# Design review: a nanobody against a polymerase beta nucleotidyltransferase domain-containing protein

The target was a polymerase beta nucleotidyltransferase domain-containing protein from Eubacteriales.

Target sequence: MEQSIVIKNLANILEQSNISYHFDASTSVFIHGIDFEMDDIDIVFMYSEREKVKEVFKDYKMSLSERVCEIGLEYFFIEVEGQQVHCLFYESSKAINQDEFNKDAEVLLIDGQKMMVQSLEFYLKYSRDKQKLKPRIREYLAQR

Starting nanobody, numbered sequentially along the chain: EVQLVESGGGLVQAGGSLRLSCVASGIDVDNAILAWYRQPPGNERDWVATIFREVIAYADSVKGRFTVSRDNAKNTLYLQMNSLEPEDTATYYCWDYGSKIWGQGTLVTVSS

Every structure and outcome described here was computed, and none was measured.

Round 1. With F52M, the binder was predicted to rank far below the starting design. In CDR2, F52 had rested against the target's hydrophobic I71, L73 and L88, whereas the methionine variant could not be placed reliably. Methionine is also nonpolar, so the patch may need the breadth and rigidity of a ring. F52 stayed.

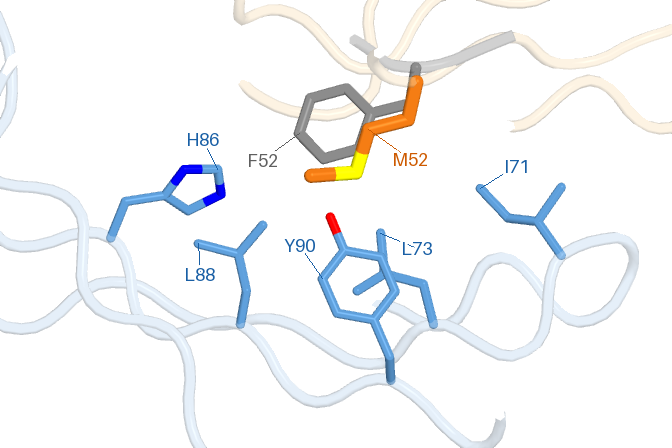
F52M beside target I71, L73 and L88, with the old side chain gray, the new one orange and target residues blue. In every panel, a dashed line is a polar contact in that particular model; some don't hold up in repeat predictions, and the text doesn't count them.

Round 2. The G98F variant was predicted to bind the target far more tightly than the starting design. G98, in CDR3, had only grazed target Y75, but phenylalanine lay against Y75, F77 and H86, probably filling vacant space beside these aromatic rings. Binder W47 and T50 also gained hydrogen bonds to target E70. This became the best design so far.

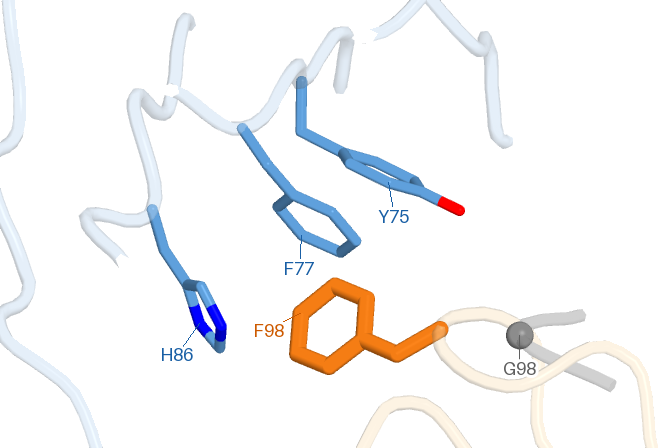
G98F with target Y75, F77 and H86.

Round 3. For V29E with V55L, predicted affinity went up. In CDR1, V29 had made no lasting contact, while glutamate reached target R128 and K130, a basic loop suited to an acid, and hydrogen-bonded to the K130 backbone. In CDR2, the longer leucine kept valine's contact with target I71 and added Y90 and A95. The binder also shifted on the target, so the gain could not be assigned to either change. Both were carried forward.

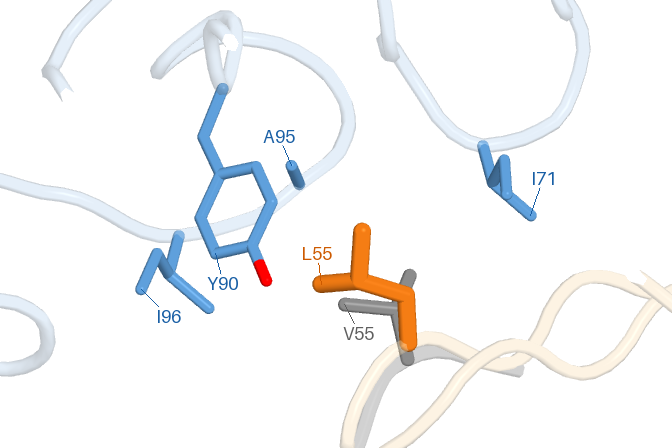
V55L near target I71, Y90 and A95, with the old binder laid onto the new pose.

Round 4. With L55K and Y97L, the binder was expected to fall far below the best design so far. No dependable pose emerged. Lysine put a charge where leucine had met target I71, Y90 and A95. In CDR3, Y97L removed the ring that had touched target V68 and the hydroxyl suited to bonding with E70. Either could have been responsible, and both were dropped.

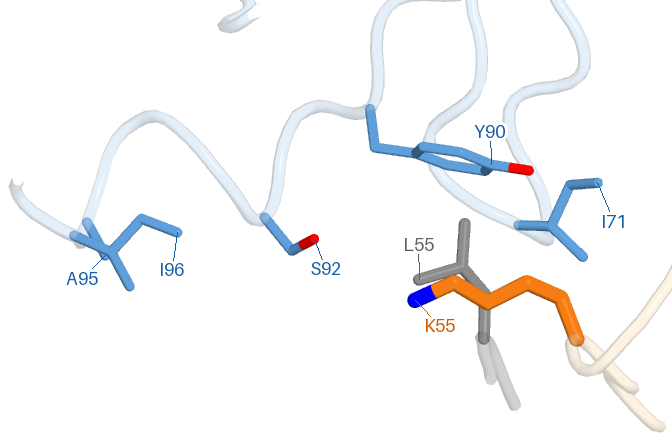
L55K with target I71, Y90 and A95.

Round 5. The complex with the I33M variant was modelled as less tight than with the best design so far. In CDR1, I33 had sat against target V68, L73 and Y75. Methionine traded Y75 for I71, the pose moved, and binder I27 lost target R128. The compact, branched isoleucine seemed to seat the loop better, and it was retained.

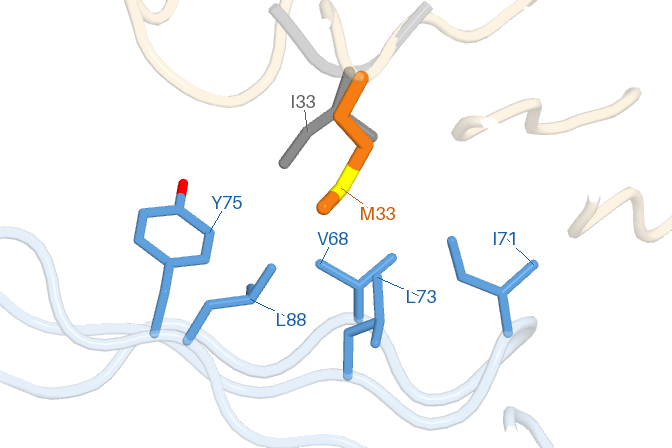
I33M among target V68, I71, L73 and Y75.

Round 6. For E29G with L55T, computed affinity went down. Glycine gave up glutamate's contact with target R128 and its hydrogen bond to K130, which it now only brushed. The smaller, more polar T55 held target I71 but not Y90 or A95. Two separate patches had thinned, with the cost of each unresolved, and neither change was kept.

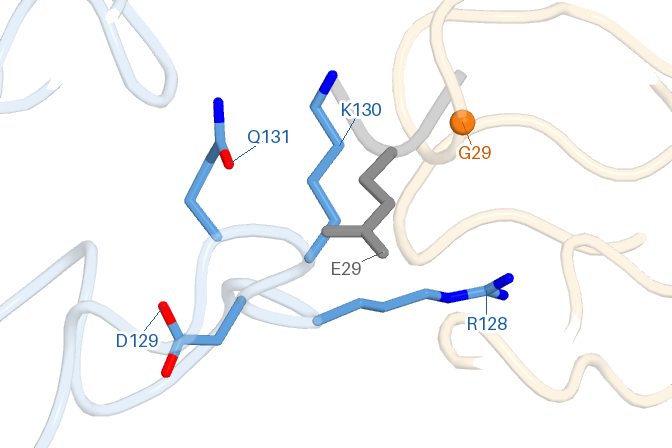
E29G beside target R128, D129 and K130.

Round 7. With L55V and F98G, the binder was predicted to rank far below the best design so far. Valine kept target I71 and A95 but lost Y90, and glycine gave up the ring packing against Y75 and F77. The hydrogen bonds from binder W47 and T50 to target E70 also disappeared. Round 2 suggested that losing F98 explained much of the drop, though valine may have contributed. Both reversions were discarded.

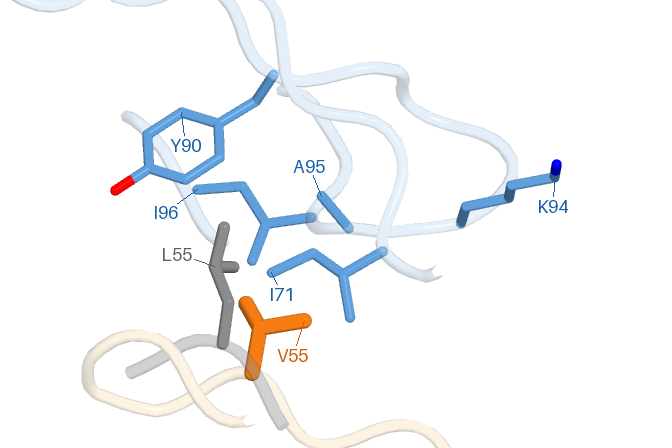
L55V with target I71, Y90 and A95.

Round 8. The L34Y variant was expected to bind less tightly than the best design so far. L34, in CDR1, had only skimmed target R128, and tyrosine found no stable contact, while binder I27 and E29 both came away from R128. This position usually points into a nanobody's core, so a bulky ring may have disturbed the loop from within. Leucine stayed.

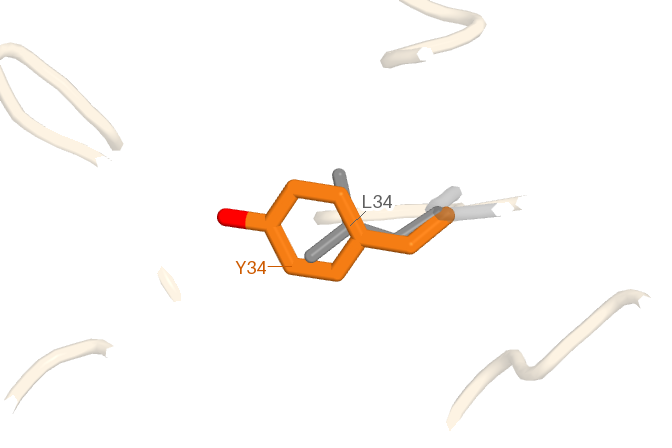
L34Y, with the old binder laid onto the new pose and no target residue close enough to draw.

Round 9. For R53I, predicted affinity fell. In CDR2, R53 had formed salt bridges with target D24 and D42, whereas isoleucine made only glancing contact with Y90 and Y126. A short, neutral side chain left those acids without this charge partner, which probably explained the loss. R53 was retained.

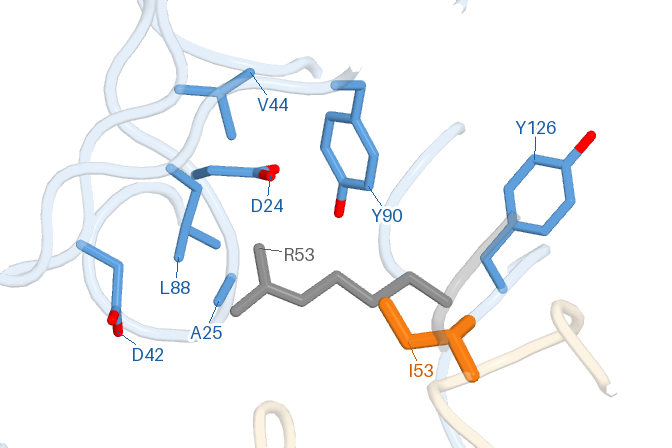
R53I near target D24, D42, Y90 and Y126.

Round 10. With I33T, the binder was computed to rank far below the best design so far. Of isoleucine's target partners, V68, L73 and Y75, threonine kept only V68. It is branched like isoleucine, but shorter and more polar, and apparently could not cover this hydrophobic surface. The change was dropped.

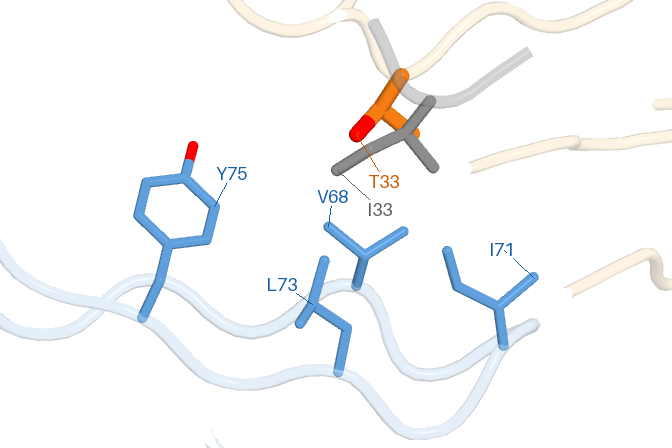
I33T with target V68, L73 and Y75.

Round 11. The variant carrying E29V and F98G was predicted to bind far less tightly than the best design so far. Valine lost glutamate's hold on target R128 and K130, glycine scarcely reached Y75 and F77, and the pose shifted. As in round 7, a large loss accompanied removal of F98, although the second change prevented a clean attribution. Neither was kept.

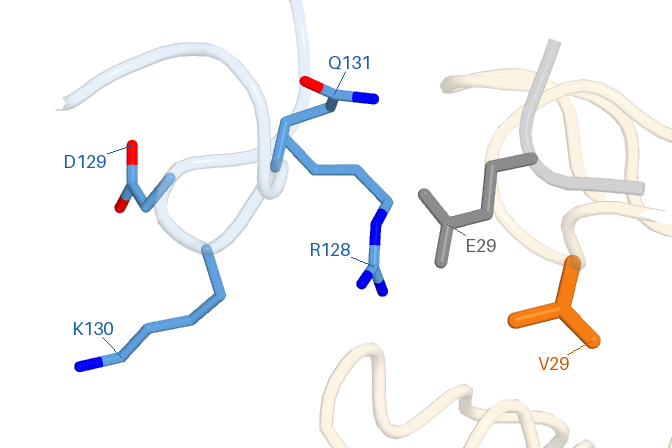
E29V beside target R128, D129 and K130.

Round 12. For D30E with T50I, modelled affinity rose. In CDR1, E30 preserved aspartate's contact with target A25 and its hydrogen bonds to S26, and its longer side chain added a salt bridge to K130, though it remained near the like-charged D42. In CDR2, I50 gave up threonine's contacts with target E70, including a hydrogen bond, but stayed against I71. Binder E29 and A32 also gained backbone hydrogen bonds to target R128. The new charge pair, the more hydrophobic partner for I71, or both could have helped. This became the best design so far.

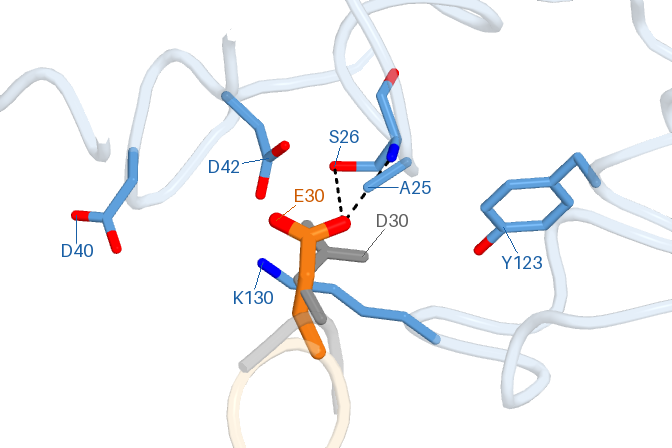
D30E with target A25, S26, D42 and K130.

Round 13. With I27E, the binder was predicted to rank below the best design so far. In CDR1, I27 had leaned on target R128, while glutamate merely grazed K130. Binder E29 lost R128, and E30 lost its salt bridge. Despite the basic target loop nearby, another acid next to binder D28, E29 and E30 seemed less useful than nonpolar packing. I27 stayed.

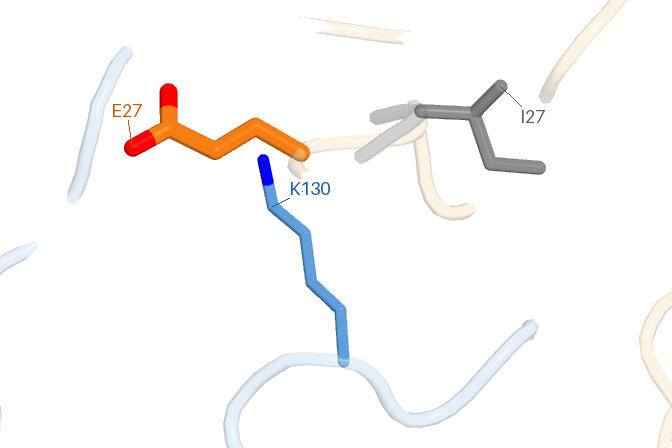
I27E near target K130, with the old binder laid onto the new pose.

Round 14. The complex with the L34M variant was predicted to be weaker than with the best design so far. Both side chains hardly touched target R128, so their direct contacts did not explain the result. Binder I27 and A32 lost their contacts with R128, hinting at an indirect effect on the shape of CDR1. The change was discarded.

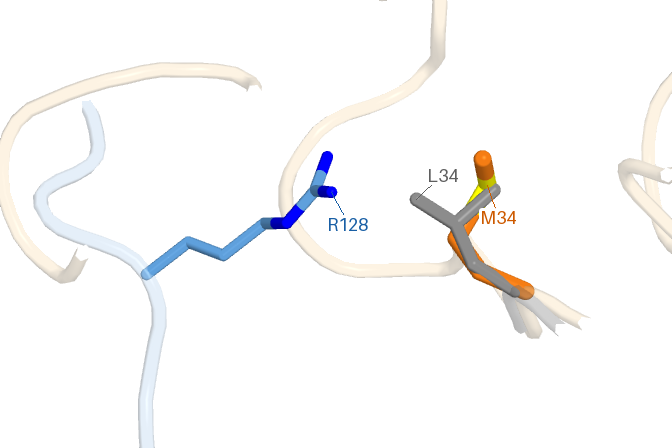
L34M with target R128.

Round 15. For F52I, predicted affinity dropped steeply. Phenylalanine had spanned target I71, L73 and L88, and without it no trustworthy pose was found. Neither branched isoleucine nor flexible methionine had replaced it, strengthening the inference that the ring's size and shape mattered beyond hydrophobicity. F52 was retained.

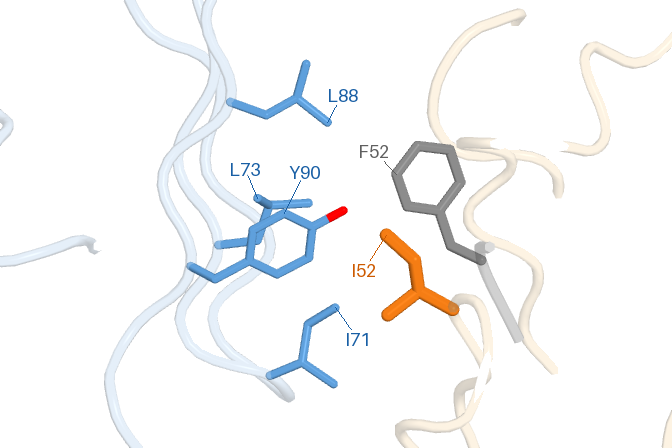
F52I among target I71, L73, L88 and Y90.

Round 16. With L34M and Y97W, the binder was expected to rank far below the best design so far. M34 lost leucine's faint touch on target R128. Tryptophan kept target V68 and added R67 and Y75, hydrogen-bonding to the latter, but lost tyrosine's bond to E70. Binder E30 also lost its salt bridge. L34M alone had cost less, so Y97W probably added harm despite its wider contact. Neither was kept.

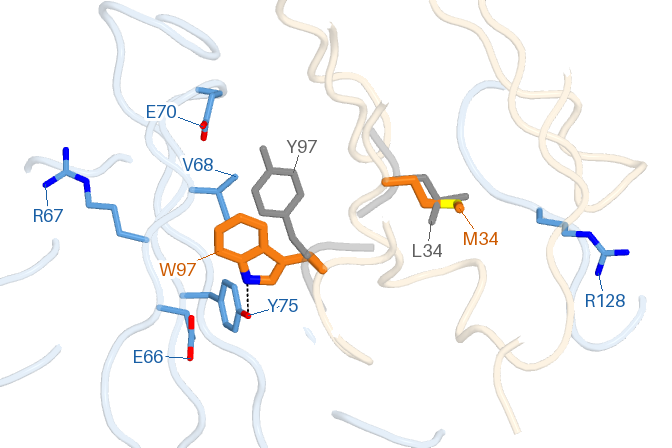
Y97W and L34M with target R67, V68, E70, Y75 and R128.

Round 17. The L34F variant was modelled as binding far less tightly than the best design so far. Leucine's marginal contact with target R128 vanished. Binder E29 gained a salt bridge to R128 but lost its backbone bond there, I27 lost R128, and E30 lost its bridge to K130. As with tyrosine and methionine, altered support for CDR1 was a plausible cause. Leucine stayed.

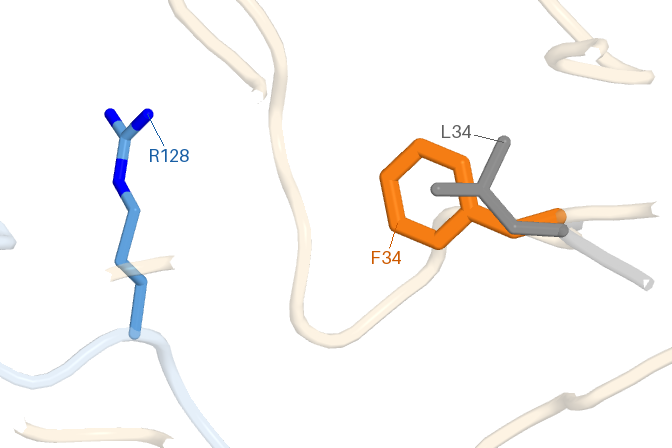
L34F with target R128.

The best design overall came from round 12. It carried V29E, D30E, T50I, V55L and G98F, had a confidently modelled interface, and was predicted to bind far better than the start.

Final sequence: EVQLVESGGGLVQAGGSLRLSCVASGIDEENAILAWYRQPPGNERDWVAIIFRELIAYADSVKGRFTVSRDNAKNTLYLQMNSLEPEDTATYYCWDYFSKIWGQGTLVTVSS

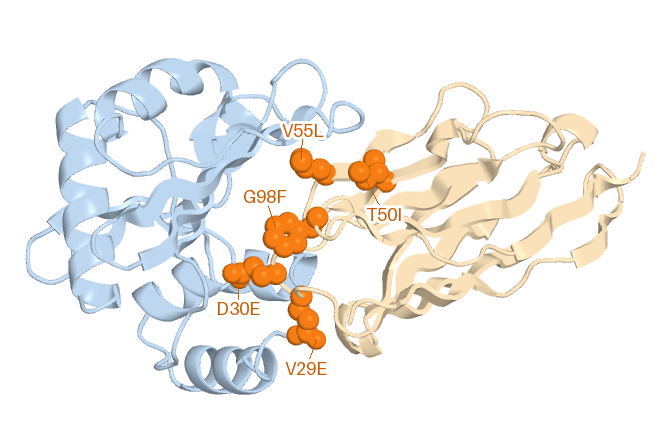
The final complex, with the target pale blue, the binder pale orange and side chains that differ from the start as orange spheres.

The predictions favored aromatic rings at two binder positions: F52 against target I71, L73 and L88, and F98 against Y75 and F77. Around them, they preferred isoleucine at 33. They also supported nonpolar I50 and L55 by target I71, and Y97 bonded to E70, though those three positions were only tested in paired changes.

Among the polar contacts, the predictions favored a positive R53 facing target D42 and designs with glutamates at 29 and 30 facing R128 and K130, backed by nonpolar I27 and by leucine at 34. They argued against removing either phenylalanine ring, putting a polar or more flexible residue at 33, neutralizing 53, adding an acid at 27, or replacing L34, however little it touched the target.